The target is a SAM domain-containing protein from Heterotremata, possibly a single domain of it: MKLLPSQSPADNKPETQPVTDTCQTPRPRGKLARPKPCYQWTTADVQKWFKRHFSDYFQLYAHLFTSNDITGKALVRISEGTLLRMGIKNPEHLEAIWREILKLRLKADIQEMKEIEMSAVI

The starting design is a minibinder of 68 residues: GPSVADLAEAQRAYRARLERLESLVREFESLPPSSPRGKRTLRKIRRLLRSMKRQAREIKRRFLPGDQ

Folding the sequences together gives this model.
């Protein structure tokens, strides 16, 4: 009678990525870590983010982001086609980099929606 | 017009959309973004975000004027 205790045996790893506002120090109510929103990122911040997520590709591509002045504002608007035109031509690398950019963008969007909800006093 | 019941309904709808947004983003993160399902999921996310931004601004304007 139990319907599909597990429909798909996908070995989906349960994600445990900390949300954008989590923290390194466990405070009592710890939503204090206020991550810098992507729109405020400088090119140096973009470099740190790129190195953290793509240390293997850093020597290949990091200079493209500085030479094109890619700030956080540019990063959240960049298209896959623009990444290709900048010089990221390997399709696997392009997809991986673009996927992380999209995830970054979406995390910032969720945080914005949560902040709007809190200011609307819900 | 804007009543307490209207505000409560609007807040409930926004919260439900926020929960749906988080679920869609989790699904997207489990899929390649270039896959057909990933593209469809991203389109749903984008549409939902735009709707939520508009709704949130309307809630602020209609029920919380000047008190931001």
């Amino acid at each position: 009678m139990k319907l599909l205790p597990s429909q798909s045996p996908a070995d989906n790893k349960p994600e445990t990525q900390p949300v954008t506002d989590t923290c390194q120090t466990p405070r009592p109510r710890g939503k204090l870590a206020r991550p810098k929103p992507c729109y405020q990122w400088t090119t140096a911040d973009v470099q740190k983010w790129f190195k953290r997520h793509f240390s293997d590709y850093f020597q290949l591509y990091a200079h493209l982001f500085t030479s094109n002045d890619i700030t956080g504002k540019a990063l959240v608007r960049i298209s896959e086609g623009t990444l290709l035109r900048m010089g990221i031509k390997n399709p696997e690398h392009l997809e991986a980099i673009w996927r992380e950019i999209l995830k970054l963008r979406l995390k910032a969007d969720i945080q914005e929606m949560k902040e709007i909800e809190m200011s609307a006093v819900i | 017009g804007p009543s307490v019941a209207d505000l409560a309904e609007a807040q409930r709808a926004y919260r439900a959309r926020l929960e749906r947004l988080e679920s869609l983003v989790r699904e997207f993160e489990s899929l390649p973004p270039s896959s057909p399902r990933g593209k469809r999921t991203l389109r749903k996310i984008r549409r939902l975000l735009r709707s939520m931004k508009r709704q949130a601004r309307e809630i602020k304007r209609r029920f919380l004027p000047g008190d931001q």

The site is a mostly helical stretch of the target from Glu95 to Ile122. Its hydrophobic residues, including Leu102, Leu106, Ile110, Met113 and Ile116, alternate with charged ones such as Arg99, Asp109, Glu112, Lys114 and Glu117. The binder lays two helices along it, and the loop between them lies near the target's Glu95 and Arg99. All structures and binding changes described here are computed, and none has been confirmed by measurement.

## Variant 1: Ile59Glu

With the starting design as the baseline, Ile59Glu leaves predicted affinity about where it was. Position 59, in the binder's second helix, makes no steady contact with the target as either isoleucine or glutamate, which probably explains why a charge is tolerated. The swap is not kept.

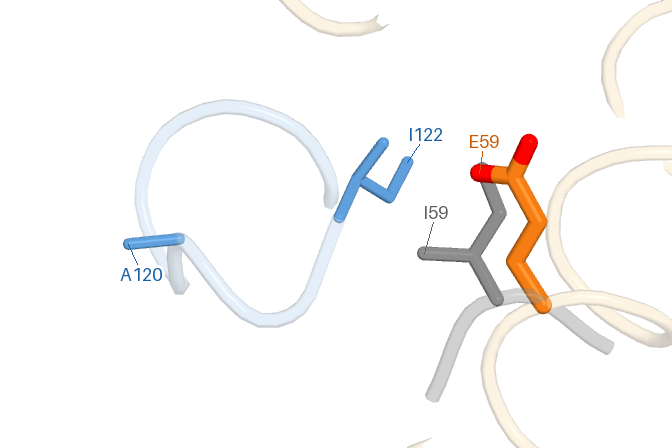
Ile59Glu near target Ala120 and Ile122, with the old side chain in gray, the new one in orange and target residues in blue. Each close-up shows one of several predicted models, with close polar atoms joined by dashes; the text counts only contacts that most of the models share.

## Variant 2: Tyr14Lys+Leu21Tyr

Introduced into the first helix, Tyr14Lys+Leu21Tyr severely compromises predicted affinity, and no reliable bound arrangement emerges. In the starting design, Tyr14 hydrogen-bonds to the backbone of target Met113 and rests against Glu117, while Leu21 meets target Ile110. One swap replaces a ring with a flexible, charged chain, and the other puts a bulky ring into an aliphatic contact. Either could be responsible, and both are dropped.

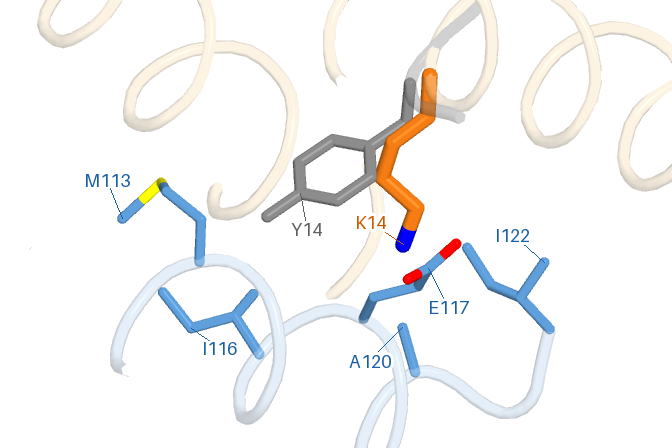
Tyr14Lys, laid onto the earlier design's pose, with target Met113, Ile116, Glu117, Ala120 and Ile122.

## Variant 3: Leu18Val+Val25Ile

The computed verdict on Leu18Val+Val25Ile is strongly detrimental, with no trustworthy model of the complex. In the first helix, Leu18 lies against target Lys114, and Val25 touches Leu106 and Ile110. Both swaps preserve hydrophobicity, so shape may be the issue: valine is shorter and less suited to a helix than leucine, while isoleucine adds bulk at position 25. Their effects cannot be separated, and neither is kept.

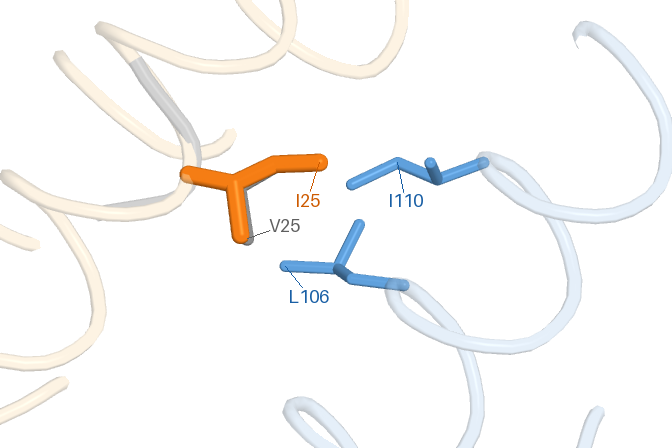
Val25Ile, laid onto the earlier design's pose, with target Leu106 and Ile110.

## Variant 4: Lys53Arg

Against the starting design, Lys53Arg raises predicted affinity. Lys53, in the second helix, only leans on target Met113. Arginine retains that contact and adds salt bridges to target Asp109 and Glu112. The charge is unchanged, so the gain probably comes from the longer reach and broad guanidinium group, which can engage two carboxylates about a helical turn apart. This becomes the best design so far.

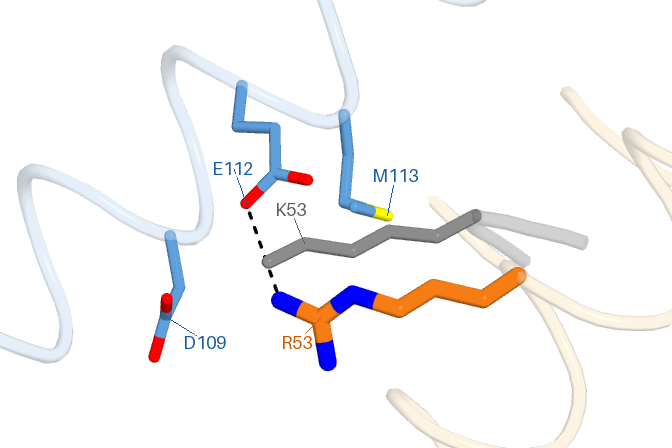
Lys53Arg with target Asp109, Glu112 and Met113.

## Variant 5: Gln11Met+Met52Gln

Made together, Gln11Met+Met52Gln sharply lowers expected affinity and leaves the binder without a dependable placement. Beforehand, Gln11 in the first helix only grazes target Val121 and Ile122, whereas Met52 in the second sits against target Met113. Putting a polar amide into that methionine pairing is a plausible cause, although the swap at position 11 cannot be excluded. Both are discarded.

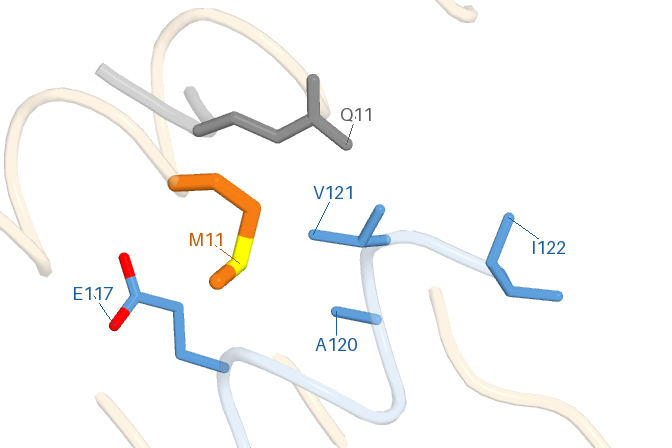
Gln11Met with target Glu117, Ala120, Val121 and Ile122.

## Variant 6: Arg53Ala

For Arg53Ala, the predicted effect is detrimental. Alanine loses the salt bridges to target Asp109 and Glu112 and scarcely reaches Met113. The binder's Tyr14 gains packing against Met113, apparently too little to compensate. This single swap supports a real contribution from the arginine side chain in the model, and Arg53 stays.

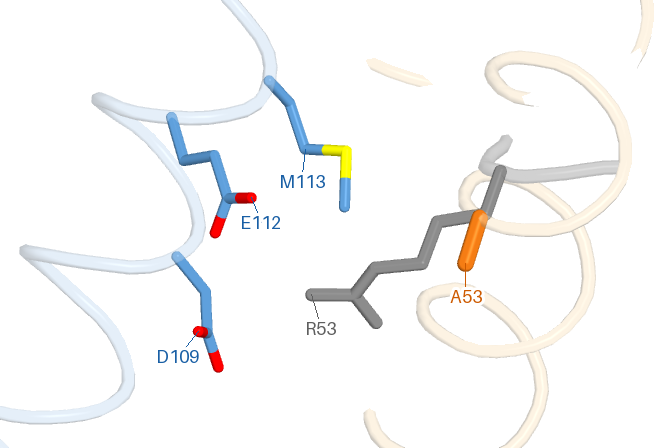
Arg53Ala with target Asp109, Glu112 and Met113.

## Variant 7: Tyr14Phe+Glu29Asp

Relative to the best design so far, Tyr14Phe+Glu29Asp holds predicted affinity near baseline. Phenylalanine lacks the hydrogen bond to the backbone of target Met113, but its ring lies against Met113, Ile116 and Glu117. Farther along the first helix, Asp29 keeps the backbone hydrogen bond to target Arg99 and the contact with Lys103 that glutamate makes, so side-chain length seems to matter little there. Neither swap is carried forward.

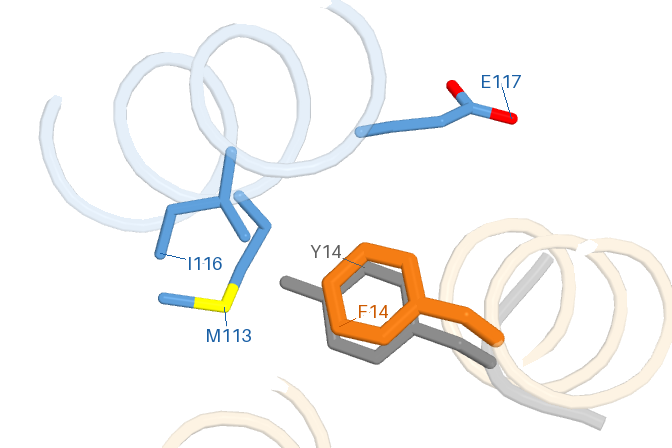
Tyr14Phe with target Met113, Ile116 and Glu117.

## Variant 8: Arg15Gln+Arg53Lys

Introduced into the binder, Arg15Gln+Arg53Lys compromises modelled affinity. In the first helix, Gln15 merely brushes target Glu117, with which arginine forms a salt bridge. Lys53 still touches target Met113 but bridges to neither Asp109 nor Glu112. Undoing the earlier gain at position 53 could account for the decline by itself, so the value of Arg15 remains uncertain. Both arginines are retained.

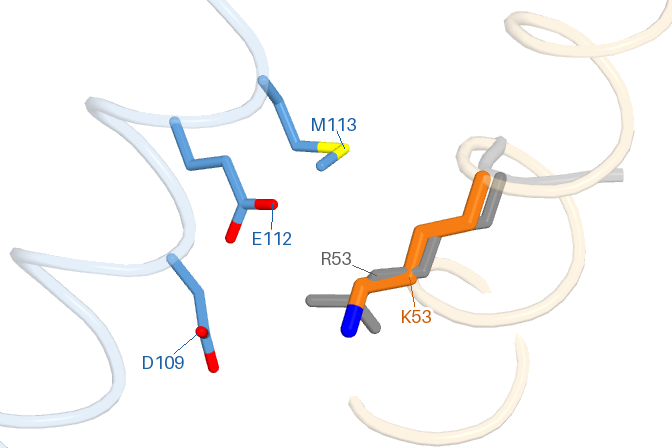
Arg53Lys with target Asp109, Glu112 and Met113.

## Variant 9: Tyr14Phe

The computed verdict on Tyr14Phe alone is neutral. The ring again trades its hydrogen bond for wider packing on target Met113, Ile116 and Glu117. Elsewhere, the binder's Gln11 gains a hydrogen bond to the backbone of target Ala120, Arg15 rests on Glu117 and Ala56 meets Ile116, while Ser34 loses a backbone hydrogen bond to Glu95. The hydroxyl therefore appears dispensable, but removing it brings no advantage, and Tyr14 stays.

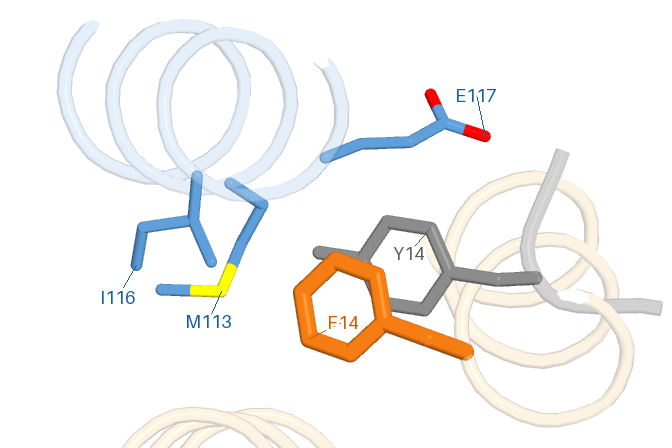
Tyr14Phe with target Met113, Ile116 and Glu117.

## Variant 10: Pro32Arg+Lys44Glu

Compared with the best design so far, Pro32Arg+Lys44Glu raises predicted affinity. In the connecting loop, Pro32 hardly touches target Arg99, whereas Arg32 lies against Glu95, a complementary charge, though no salt bridge forms. Position 44, in the second helix, has no steady target contact before or after.

The binder's Pro33 gains contacts with target Trp98 and Leu102, and Leu42 with Leu106, while Phe28 loses a backbone hydrogen bond to Arg99. Removing a proline may let the loop settle more closely, and Glu44 may ease repulsion within a strongly basic helix. Neither swap is tested alone, so the credit belongs to the pair, and both join Arg53 in the best design so far.

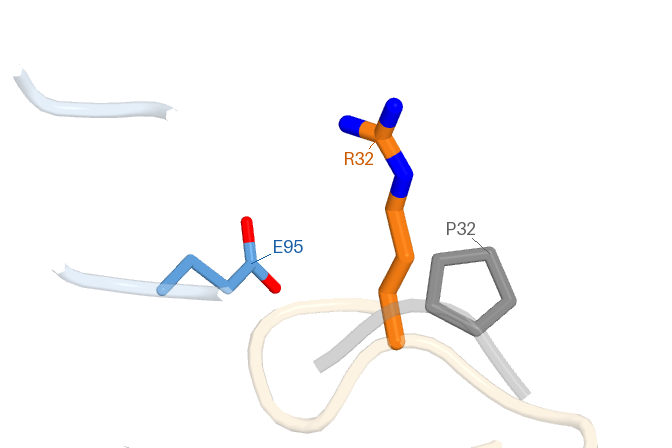
Pro32Arg with target Glu95, the old binder laid onto the new pose.

## Variant 11: Leu18Phe

Placed in the first helix, Leu18Phe reduces expected affinity. Leucine touches target Lys114, and the larger ring reaches Ile110 and Met113 as well. However, the binder's Glu22, one turn away, loses both its contact with Ile110 and its salt bridge to Lys114. The ring seems to win its extra contacts by crowding out a useful neighbor, and Leu18 is retained.

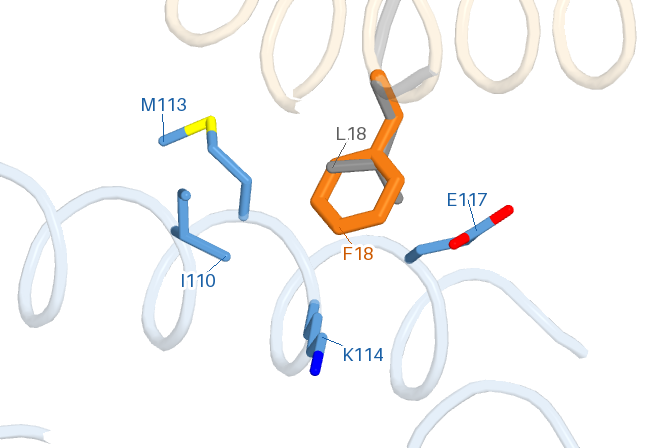
Leu18Phe with target Ile110, Met113, Lys114 and Glu117, the old binder laid onto the new pose.

## Variant 12: Ser30Asn+Arg53Met

The predicted effect of Ser30Asn+Arg53Met is severely detrimental, and no convincing complex results. Ser30, at the end of the first helix, has only a glancing contact with target Arg99. Methionine at position 53 has length but no charge to pair with target Asp109 and Glu112. Alanine also lacks that charge and costs less in the earlier design, so the lost bridges may not be the whole explanation. Neither swap is kept.

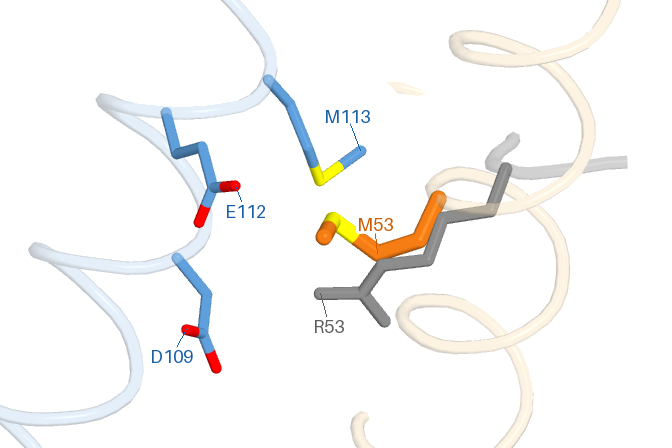
Arg53Met with target Asp109, Glu112 and Met113.

## Variant 13: Leu31Trp+Ile45Val

Against the best design so far, Leu31Trp+Ile45Val lowers predicted affinity, and the binder sits differently on the target. In the loop, Leu31 makes a backbone hydrogen bond to target Arg99, whereas Trp31 hydrogen-bonds to Glu95 and lies against Glu95 and Arg99. In the second helix, Ile45 meets target Leu106, but Val45 meets Lys103 instead. Added bulk in the loop, a smaller hydrophobic side chain in the helix, or both may drive the shift. The pair is dropped.

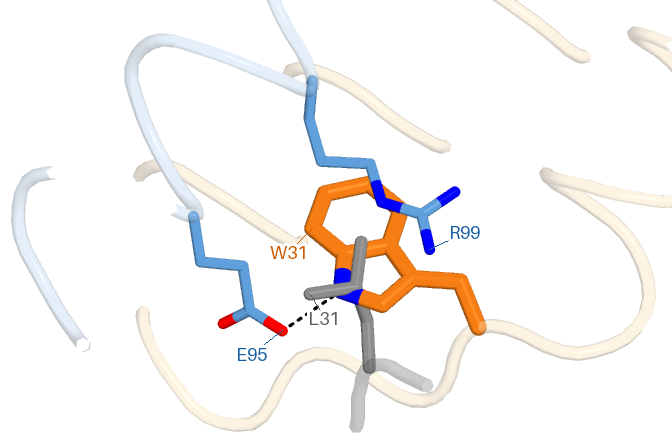
Leu31Trp with target Glu95 and Arg99, the old binder laid onto the new pose.

## Variant 14: Tyr14Gln+Glu22Asn

Introduced into the first helix, Tyr14Gln+Glu22Asn greatly compromises modelled affinity, with no reliable bound structure. Tyr14 in the best design so far covers target Ile116, Glu117 and Ile122 and hydrogen-bonds to the backbone of Met113. Glu22 touches target Ile110 and pairs with Lys114. The two amides remove an aromatic surface and a negative charge at once, so either loss could matter. Both swaps are discarded.

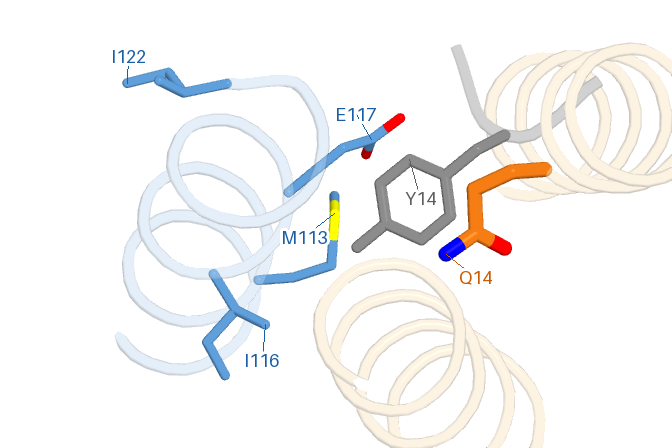
Tyr14Gln with target Met113, Ile116, Glu117 and Ile122.

## Variant 15: Leu64Ile

The computed verdict on Leu64Ile is that it makes little difference. Leu64, in the tail beyond the second helix, only skims target Ala120, and isoleucine makes no steady contact. So peripheral a position probably has little to lose, and the swap is not adopted.

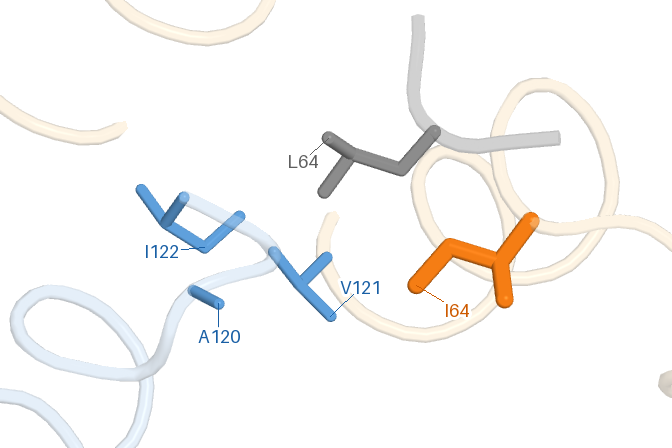
Leu64Ile with target Ala120, Val121 and Ile122.

## Variant 16: Tyr14Trp

With the best design so far as the baseline, Tyr14Trp keeps predicted affinity about level. Tryptophan preserves the hydrogen bond to the backbone of target Met113 and the contacts with Ile116 and Glu117, while exchanging packing on Ile122 for packing on Met113. The binder's Ala56 also gains a contact with Ile116. This position seems to accept aromatic rings of different sizes without preference, and Tyr14 stays.

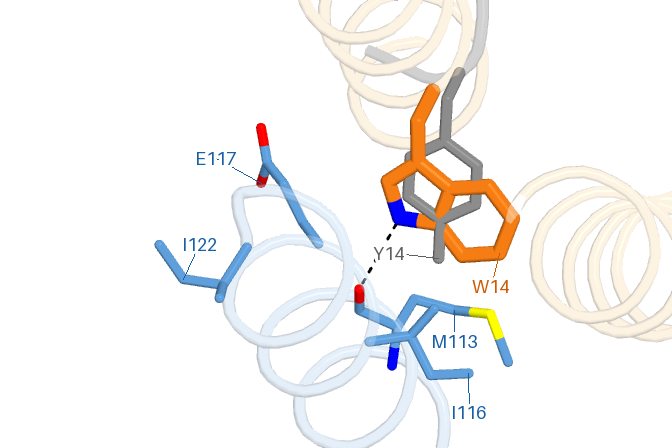
Tyr14Trp with target Met113, Ile116, Glu117 and Ile122.

## The resulting design

The best design overall is variant 10, which carries Pro32Arg+Lys44Glu+Lys53Arg: GPSVADLAEAQRAYRARLERLESLVREFESLRPSSPRGKRTLREIRRLLRSMRRQAREIKRRFLPGDQ

It is predicted to bind better than the starting design, and its interface is modelled with confidence.

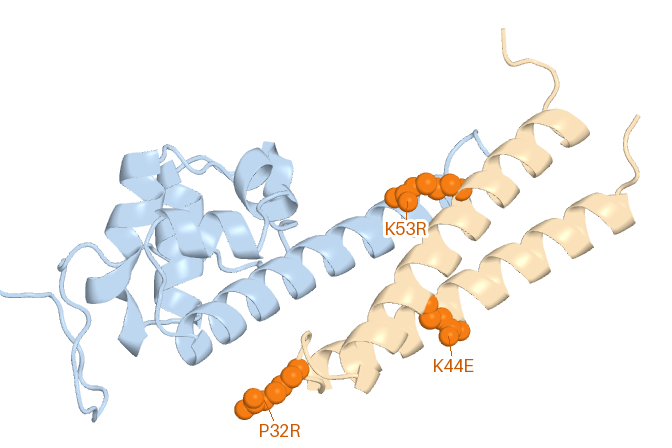
The whole final complex, with the target in pale blue, the binder in pale orange and the side chains that differ from the start as orange spheres.

## What this target wants from a binder

The predictions favor a fitted hydrophobic strip supported by charge pairs. The binder's Leu21, Val25, Phe28, Leu42, Ile45, Leu49 and Met52 cover target Leu102, Leu106, Ile110 and Met113. Every variant that alters this strip fares worse, although each includes a second swap.

The clearest preference is for arginine at binder position 53, where it bridges target Asp109 and Glu112 and outperforms lysine and alanine. Position 14 accepts tyrosine, phenylalanine or tryptophan, while lysine and glutamine appear there only in much poorer double variants. Leucine at position 18 leaves room for Glu22 to pair with target Lys114, and Arg15 pairs with target Glu117, though neither bridge is tested alone. Arg32 and Glu44 are favored together, with the loop resting against target Glu95, Trp98, Arg99 and Leu102. The swaps tried at positions 29, 59 and 64 change little.

The predictions argue against replacing Arg53 or putting phenylalanine at position 18 and, more tentatively, against removing the ring at position 14 or changing the size or polarity of the hydrophobic strip.